Picture a glutamate on a strand of the target, with tryptophan and phenylalanine side chains close by. That was the most distinctive feature of this site: a negative charge in largely greasy, aromatic surroundings. A binder that reached in had to satisfy both characters at once.

The target was a YopX protein domain-containing protein from Flavobacteriales, and the stretch used may be only one domain of it. Every structure and every outcome described here was computed; nothing was measured at the bench.

Target sequence: MIIEDLVGKYNIIGNNQDAEKHTYKGVLSLVLDANKRIVAKWVINNEQEQKGTGFFKNNILVINFNYKGADKNIYKGVVVYKCISKDILEGFWSEKHGNPLYLGEERCFRTKENQLLN

The binder was a nanobody, a single antibody domain that makes most of its contacts through three loops, CDR1, CDR2 and CDR3. Residues are numbered sequentially along each chain, not by an antibody scheme.

Starting nanobody: QVQLVESGGGLVQAGGSLRLSCTASGRTSILKLVAWFRQAPGKERDRVSAINLDSGSTWYHDSVKGRFTISRDNAKNTVYLQMNSLKPEDTAVYYCAAKRYPAQRDLDYMDYWGQGTQVTVSS

Modelled complex:
């Protein structure tokens, strides 16, 4: 699997850093920039934008992400995906100001959306 | 364990004002962020405003900016929502919610929820 295989859009299902694993849904978009780095954009619950940059090695995708929180502060974290295939990513994440006792989780499933037409 | 109790709801004419209160009890020292949500009949619950209890940083949904003000009194374990220039579309059940960690990728995730208070704005 090469880094170009990851480009596209994925439906995501994740859970927060908590014992009860409250879930969220959204879309992840992965593109490459001019330097062949992964650039990620999430839209969670149809409106909550998050962004990041990352790298890929040995079927592992690591993204440093950030977003504006509910209090307007910028929050940062790291997500690690195991790339099961180019269609399925399984990951876990943590935020600096999140609950340190738990990892968030996130699974990504490639959509049929044809990003090359636009 | 934390409990949240809202008060101050009621019926008001358009253009009027109300002040909602959210009082926390129990292990309140673990709370880091309080938010107000509202849910109108047949609609999804939306976040209206939020305040970080440590820094005092605030956030407002665009539909209420300039009309609503969130504030806190940490000594009373109480957060307020001052609602001015009320419109019929502000009619909803208003919920207070709180979380232990200000960072969560799902911004609408909250650890604790109040029971809600009805706000009705007549034309």
């Amino acid at each position: 699997m090469i880094i170009e295989d990851l480009v596209g859009k994925y439906n995501i299902i994740g859970n927060n850093q908590d014992a009860e694993k409250h879930t969220y849904k959204g879309v992840l978009s992965l593109v490459l920039d001019a330097n062949k780095r992964i650039v990620a954009k999430w839209v969670i619950n149809n409106e909550q934008e998050q962004k990041g940059t990352g790298f890929f090695k040995n079927n592992i995708l690591v993204i440093n992400f950030n977003y504006k929180g509910a209090d307007k502060n910028i929050y940062k974290g790291v997500v690690v995906y195991k790339c099961i295939s180019k269609d399925i990513l399984e990951g876990f994440w943590s935020e600096k100001h999140g609950n340190p006792l738990y990892l968030g989780e996130e699974r990504c499933f490639r959509t049929k959306e044809n990003q090359l037409l636009n | 364990q934390v409990q949240l109790v809202e008060s101050g709801g009621g019926l008001v004419q358009a253009g009027g004002s109300l002040r909602l209160s959210c009082t926390a009890s129990g292990r309140t020292s673990i709370l880091k962020l309080v938010a107000w949500f509202r849910q109108a009949p047949g609609k999804e619950r939306d976040r209206v405003s939020a305040i970080n209890l440590d820094s005092g940083s605030t956030w407002y949904h665009d539909s209420v900016k300039g009309r609503f003000t969130i504030s806190r009194d940490n000594a009373k374990n109480t957060v307020y929502l001052q609602m001015n220039s009320l419109k019929p579309e502000d009619t909803a059940v208003y919920y207070c919610a709180a979380k232990r960690y200000p960072a969560q990728r799902d911004l609408d995730y909250m650890d604790y929820w109040g029971q809600g208070t009805q706000v009705t704005v007549s034309s």

The glutamate was the target's Glu106. In the starting model, Arg105 of the binder's CDR3 formed a salt bridge with it while lying against the target's Trp42, Ile44, Phe65 and Trp93. The rest of CDR3 spread across neighboring strands, and CDR2 covered a turn around the target's Ala70 and Asp71. Each variant below was compared with the best design so far, the baseline.

## Leu33→Ile

We began in CDR1. The baseline's Leu33 rested against the target's Asp71, at the edge of the interface. The edit swapped one greasy side chain for another of the same size, branched differently.

Versus the baseline, the Leu33→Ile variant was predicted to be an about equally good binder, so the baseline stayed. Ile33 kept the contact with Asp71. The likely reason is simply that size and polarity hardly changed.

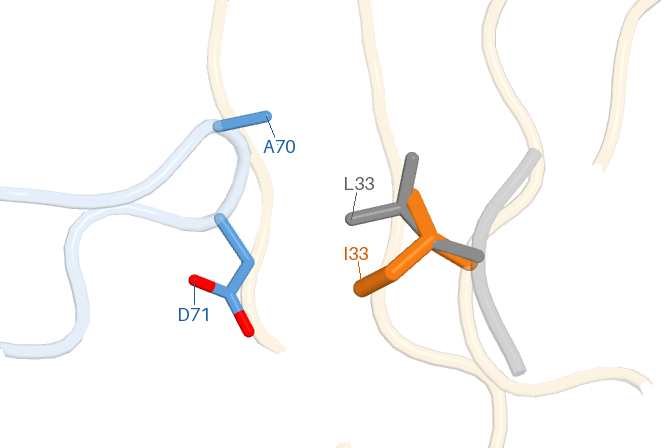
Leu33→Ile beside the target's Ala70 and Asp71, with the old side chain in gray, the new one in orange and the target's residues in blue. Only one of the repeated predictions is pictured each time, with dashes for its possible hydrogen bonds; the text goes by what most predictions agree on, which may be fewer bonds.

## Arg105→Ile

Next came the CDR3 arginine. Besides its salt bridge with Glu106, Arg105 hydrogen-bonded to the target's Gln50, and its backbone bonded to Gln50 and Glu95. The edit kept a greasy side chain but removed the charge.

Predicted engagement of the target by the Arg105→Ile variant waned severely, and the baseline stayed. The model could not place this variant with any confidence, so there were no new contacts to read. Isoleucine could still suit the aromatic neighbors, but it had nothing to offer Glu106, which probably mattered.

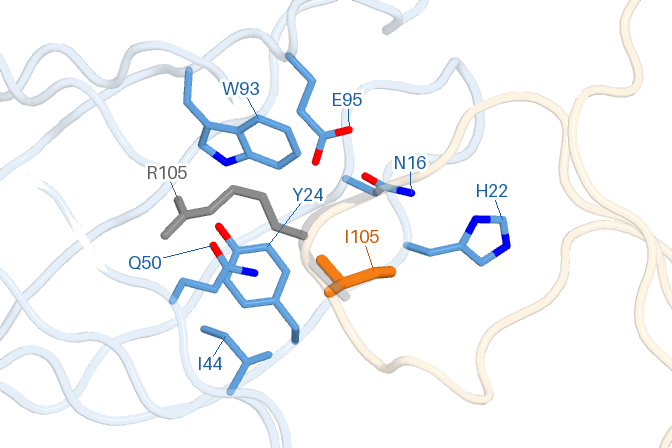
Arg105→Ile, shown with the target's Asn16, His22, Tyr24, Ile44, Gln50, Trp93 and Glu95.

## Tyr109→Ile

At the far end of CDR3, Tyr109 lay against the target's Asn16, Asp18 and His22 and hydrogen-bonded to Asp18. The edit replaced its aromatic, polar-tipped side chain with a smaller, purely greasy one.

Binding to the target under Tyr109→Ile was predicted to be impaired, and the baseline stayed. Ile109 touched only His22. The binder's Asp111 also came near the target's Glu20, placing two negative charges close together. The loss of the ring and its hydroxyl probably contributed.

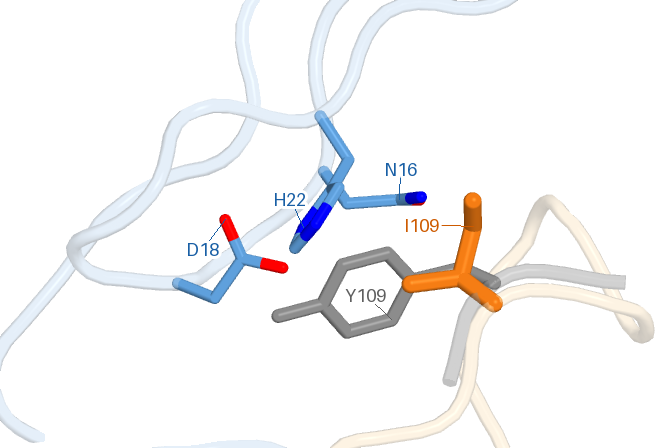
Tyr109→Ile, shown with the target's Asn16, Asp18 and His22.

## Asp106→Leu

Asp106, also in CDR3, sat against the target's Tyr24 and hydrogen-bonded to Asn45. The edit exchanged a charged side chain for a greasy one of similar size.

Versus the baseline, the Asp106→Leu variant was predicted to be the weaker binder, so the baseline stayed. Leu106 touched Asn16 and Tyr24, but the bond to Asn45 was gone. Elsewhere, the binder's Arg100 gained a salt bridge with Glu20 and its Gln104 a hydrogen bond to Asn16, while its Glu44 came near the target's Glu47 and its Ala103 left Glu95. A likely reason is that leucine could not replace the polar contact with Asn45.

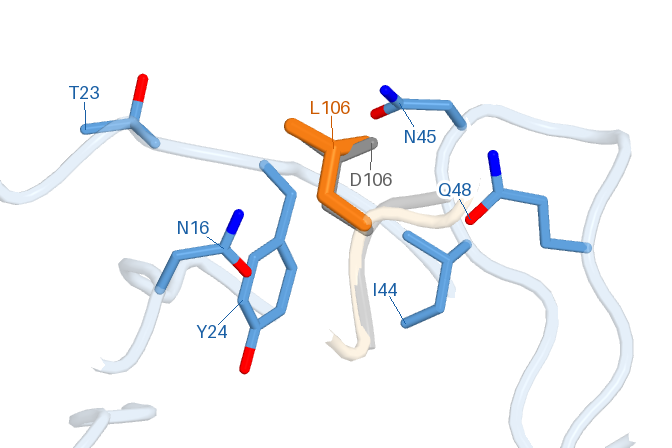
Asp106→Leu, shown with the target's Asn16, Thr23, Tyr24, Ile44, Asn45 and Gln48.

## Ser57→Asn

In CDR2, Ser57 made only glancing contact with the target's Asp71 and Asn73. The edit introduced a longer side chain, still polar and uncharged.

Predicted engagement of the target by the Ser57→Asn variant persisted, about unchanged, and the baseline stayed. Asn57 did settle against Asp71 and hydrogen-bond to Asn73. Why these extra contacts brought no predicted gain is not clear from the model.

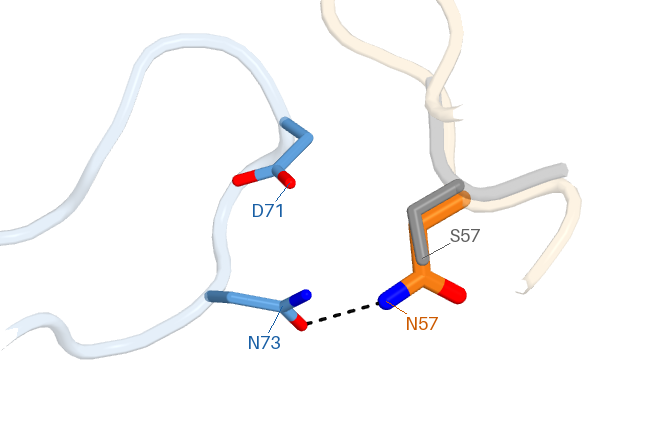
Ser57→Asn, shown with the target's Asp71 and Asn73.

## Ala103→Arg

Back in CDR3, Ala103 nestled against the target's Tyr75, Glu95 and His97. The edit put a long, positively charged side chain where there had been a single methyl group, with an acidic residue nearby.

Binding to the target under Ala103→Arg was predicted to be badly impaired, and the baseline stayed. No trustworthy placement emerged, so no new contacts could be described. The likely problem was size, in a spot that alanine had filled closely.

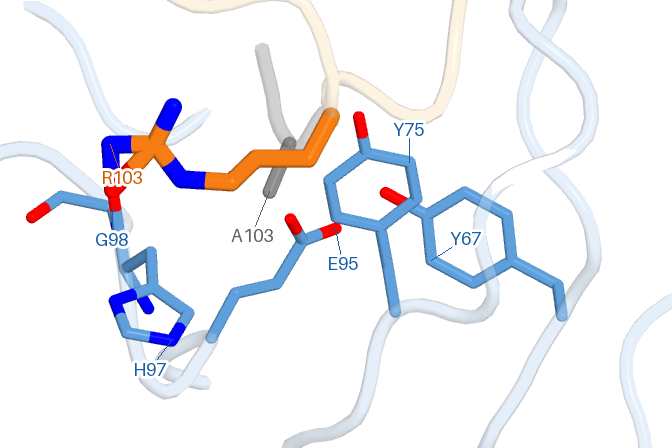
Ala103→Arg, shown with the target's Tyr67, Tyr75, Glu95, His97 and Gly98.

## Asn52→Leu

Asn52 of CDR2 lay against the target's Asp71 and hydrogen-bonded to it. The edit kept roughly the same size but took away the polar group.

Versus the baseline, the Asn52→Leu variant was predicted to be a much weaker binder, so the baseline stayed. The modelled complex was too uncertain to yield contacts. Leucine cannot hydrogen-bond through its side chain, so Asp71 probably lost its partner.

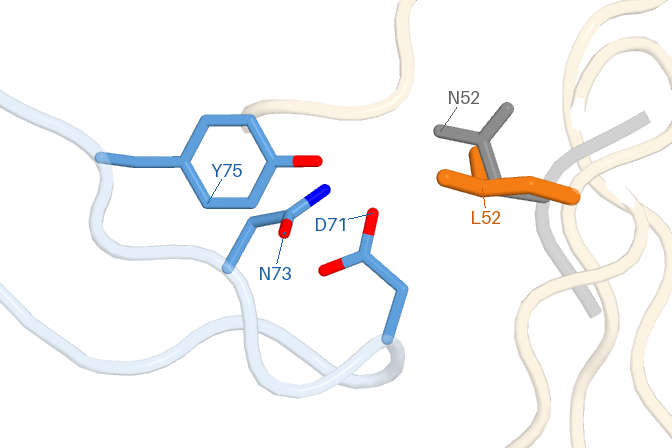
Asn52→Leu, shown with the target's Asp71, Asn73 and Tyr75.

## Ala50→Glu

Nearby in CDR2, Ala50 touched the target's Ala70. The edit brought in a larger, negatively charged side chain, close to the target's Asp71.

Predicted engagement of the target by the Ala50→Glu variant waned sharply, and the baseline stayed. Again there was no dependable pose to examine. Added bulk and a negative charge near Asp71 could each have hurt, and this single edit cannot separate them.

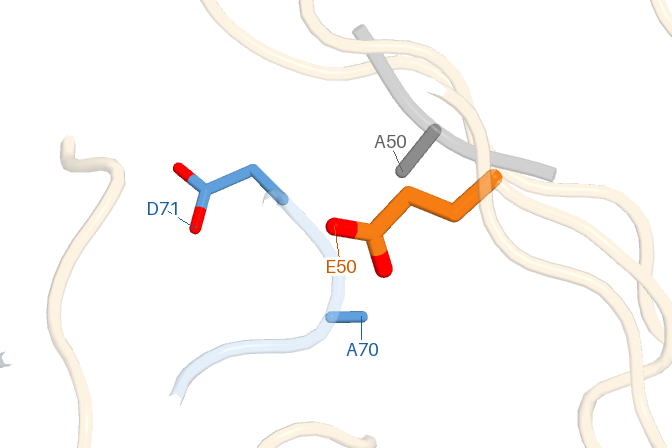
Ala50→Glu, shown with the target's Ala70 and Asp71.

## Ala103→Trp

We returned to Ala103, with its contacts to Tyr75, Glu95 and His97. This edit tried the largest aromatic side chain, uncharged, near a target tyrosine and histidine.

Binding to the target under Ala103→Trp was predicted to be badly impaired, and the baseline stayed. The variant had no reliably modelled interface. Tryptophan carries no charge, so its result fits the idea that bulk was the trouble here.

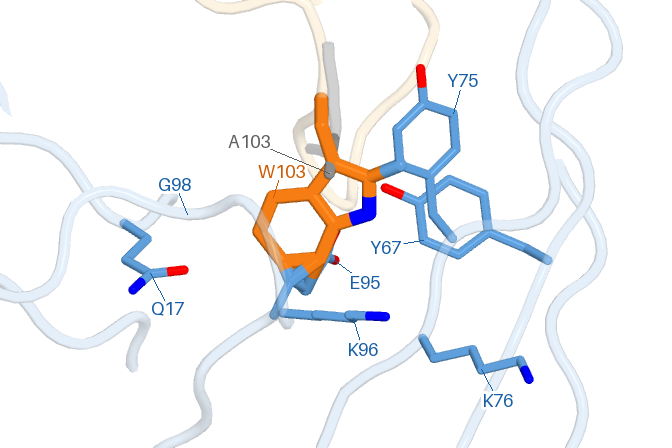
Ala103→Trp, shown with the target's Gln17, Tyr67, Tyr75, Lys76, Glu95, Lys96 and Gly98.

## Ser57→Leu

Ser57 came up again, still only grazing Asp71 and Asn73. This edit made the position larger and greasy.

Versus the baseline, the Ser57→Leu variant was predicted to be an about equally good binder, so the baseline stayed. Leu57 grazed the same two residues. With so little contact before or after, the position probably had little say in the interface.

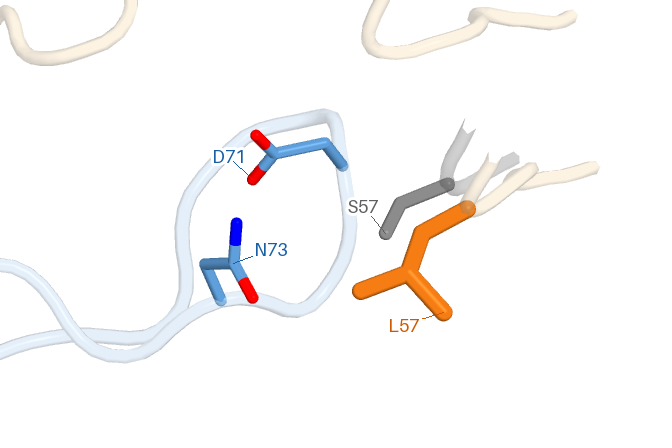
Ser57→Leu, shown with the target's Asp71 and Asn73.

## Gln104→Leu

In the middle of CDR3, Gln104 lay against the target's Asn16, while its backbone hydrogen-bonded to Tyr67 and Glu95. The edit held size roughly constant and removed polarity.

Predicted engagement of the target by the Gln104→Leu variant waned, and the baseline stayed. Only the backbone bond to Tyr67 remained; the contact with Asn16 and the backbone bond to Glu95 were gone. A greasy side chain was probably a poor match for polar Asn16.

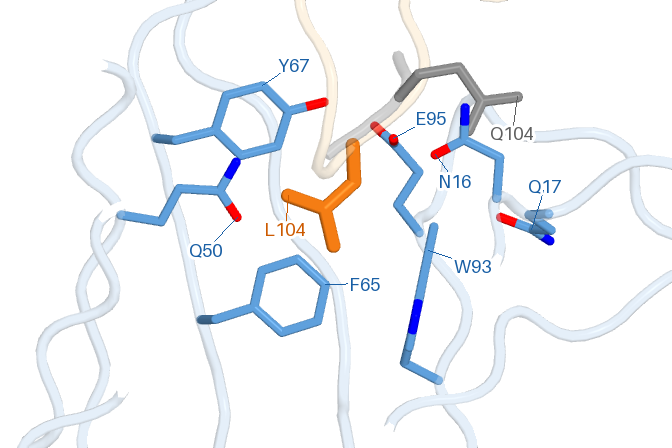
Gln104→Leu, shown with the target's Asn16, Gln17, Gln50, Phe65, Tyr67, Trp93 and Glu95.

## Arg105→Gly

Here we revisited Arg105, the partner of Glu106 and neighbor of Trp42, Phe65 and Trp93. This edit removed the side chain altogether.

Binding to the target under Arg105→Gly was predicted to be severely impaired, and the baseline stayed. The model gave no firm placement. Glycine supplied neither charge nor bulk, which is consistent with the arginine side chain being needed.

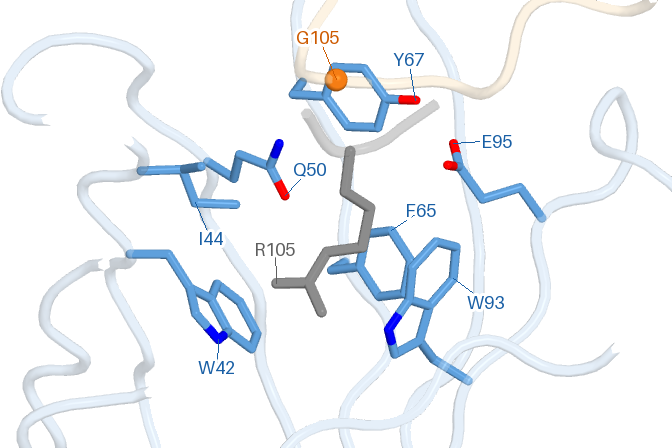
Arg105→Gly laid onto the earlier design's pose, shown with the target's Trp42, Ile44, Gln50, Phe65, Tyr67, Trp93 and Glu95.

## Tyr109→Arg

At Tyr109, which contacted Asn16, His22 and Asp18, this edit substituted a long, positively charged side chain close to the acidic Asp18.

Versus the baseline, the Tyr109→Arg variant was predicted to be a far weaker binder, so the baseline stayed. No pose could be trusted, so the contacts do not explain the drop. An opposite charge near Asp18 was evidently not enough to rescue the prediction.

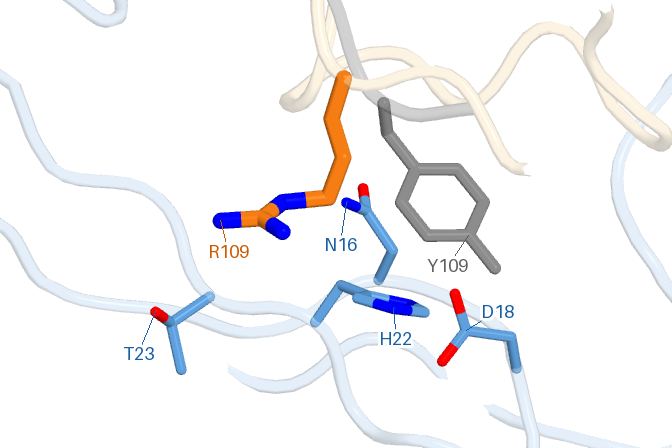
Tyr109→Arg, shown with the target's Asn16, Asp18, His22 and Thr23.

## Ala103→Lys

At Ala103, beside Tyr75, Glu95 and His97, this edit tried a long, flexible side chain with a positive charge.

Predicted engagement of the target by the Ala103→Lys variant waned drastically, and the baseline stayed. The pose was once more too doubtful to interpret. Lysine, like the arginine and tryptophan tried here, is far larger than alanine, and size remains the simplest explanation.

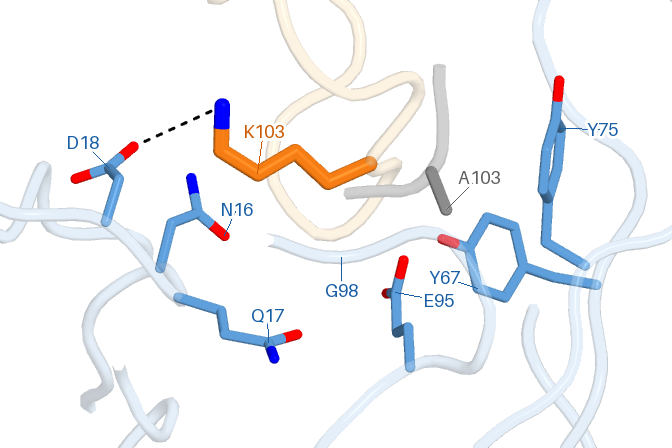
Ala103→Lys, shown with the target's Asn16, Gln17, Asp18, Tyr67, Tyr75, Glu95 and Gly98.

## Arg105→Tyr

At Arg105, with its salt bridge to Glu106 and its aromatic surroundings, this edit offered a large aromatic side chain with a polar tip but no positive charge.

Binding to the target under Arg105→Tyr was predicted to be severely impaired, and the baseline stayed. No confident interface was modelled. Isoleucine, glycine and tyrosine all lack arginine's positive charge, the likeliest common thread.

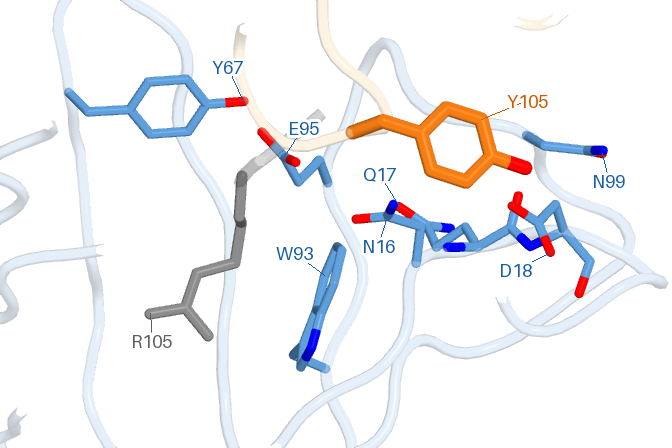
Arg105→Tyr laid onto the earlier design's pose, shown with the target's Asn16, Gln17, Asp18, Tyr67, Trp93, Glu95 and Asn99.

## Tyr109→His

Tyr109 was edited again, starting from the same contacts with Asn16, Asp18 and His22. Histidine is smaller than tyrosine but keeps an aromatic ring and some polarity.

Versus the baseline, the Tyr109→His variant was predicted to be an about equally good binder, so the baseline stayed. His109 lay against His22 and hydrogen-bonded to it, giving up Asn16 and Asp18. A polar aromatic ring was probably what the two side chains had in common.

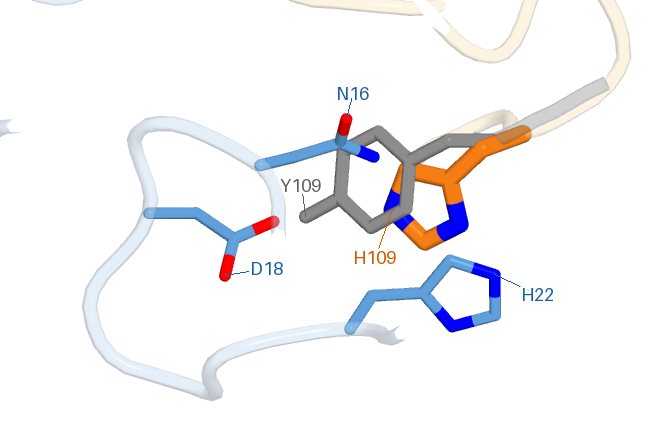
Tyr109→His, shown with the target's Asn16, Asp18 and His22.

## Leu107→Ile

In CDR3, Leu107 lay against the target's Gln48, Tyr67 and Gly69, and its backbone hydrogen-bonded to Gln48. The edit rearranged the branching of a greasy side chain without changing its size.

Predicted engagement of the target by the Leu107→Ile variant intensified, and this variant became the new baseline. Ile107 kept all of those contacts. Next door, the binder's Asp106 gained a hydrogen bond to His22, while its Arg105 no longer rested against Gln50. These small shifts do not fully explain the gain.

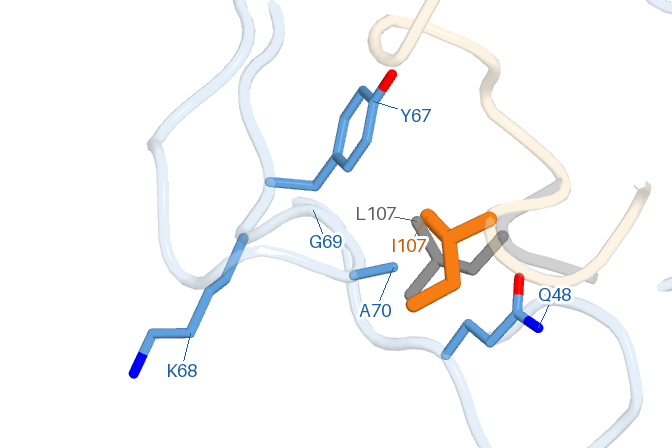
Leu107→Ile, shown with the target's Gln48, Tyr67, Lys68, Gly69 and Ala70.

## Gln104→Tyr

On the Ile107 baseline, Gln104 contributed backbone hydrogen bonds to Tyr67 and Glu95. The edit installed a larger, aromatic side chain that retained a polar group.

Binding to the target under Gln104→Tyr was predicted to be improved, and this variant became the baseline. Tyr104 lay against Asn16 and kept the backbone bond to Tyr67, but not the one to Glu95. Around it, the binder's Arg100 gained a salt bridge with Asp18, Tyr101 a hydrogen bond to Asn99, and Pro102 a contact with His97. Tyr101 left Pro100, and Ala103 left Glu95 and His97. Tyrosine's size and polarity probably suited the Asn16 side of the site better than leucine had.

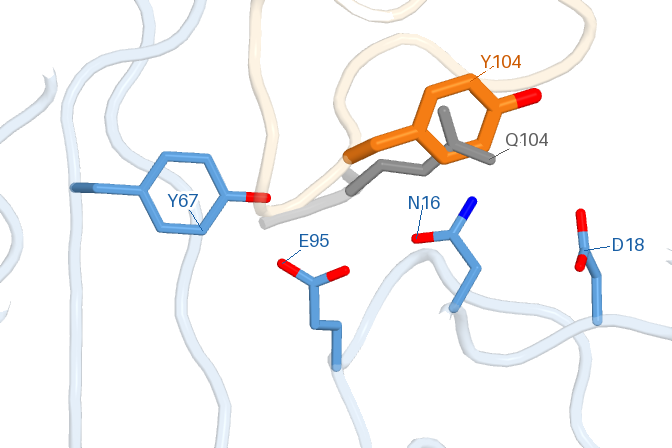
Gln104→Tyr, shown with the target's Asn16, Asp18, Tyr67 and Glu95.

## The final design

The best design overall carried Leu107→Ile/Gln104→Tyr. It was predicted to bind far better than the starting nanobody, with a confidently modelled interface.

Final nanobody: QVQLVESGGGLVQAGGSLRLSCTASGRTSILKLVAWFRQAPGKERDRVSAINLDSGSTWYHDSVKGRFTISRDNAKNTVYLQMNSLKPEDTAVYYCAAKRYPAYRDIDYMDYWGQGTQVTVSS

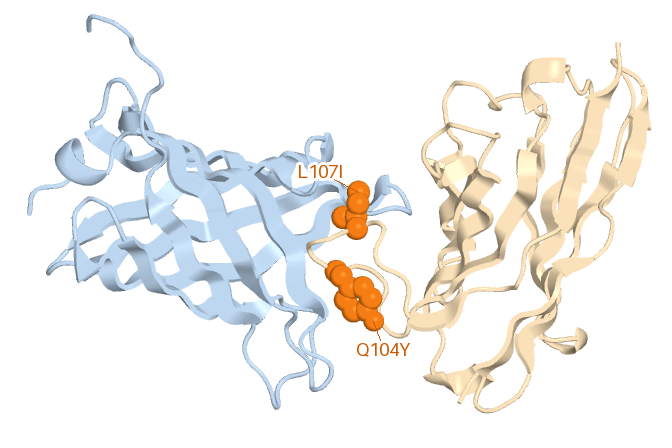
The whole final complex, with the target in pale blue, the binder in pale orange, and the side chains that differ from the start as orange spheres.

## What this target wants from a binder

The predictions favored, above all, an arginine at position 105 of the binder. It met Glu106 with a positive charge while lying among aromatic residues, and no replacement tried there held up.

Beside it, position 103 called for something small. Alanine fitted, and every bulky side chain tried was predicted to fail, charged or not. Position 104 favored tyrosine over glutamine, and glutamine over leucine, although tyrosine was tested only after Ile107 was in place. Position 107 favored a greasy side chain, with isoleucine ahead of leucine for reasons the contacts left partly open.

Toward the target's His22, position 109 favored a polar aromatic ring: tyrosine and histidine came out about level, isoleucine worse and arginine far worse. Position 106 favored aspartate over leucine, in keeping with its polar neighbors.

In CDR2, the predictions favored asparagine at 52, facing Asp71, and small, uncharged alanine at 50 rather than glutamate. Each of those rests on a single edit. Positions 33 and 57 tolerated the changes tried, so they looked like poor places to seek large gains.

The things to avoid, then, were removing the charge that answered Glu106, crowding position 103, and putting greasy side chains where the binder met polar residues. All of this is what the models favored, and only an experiment could show whether any of these designs binds.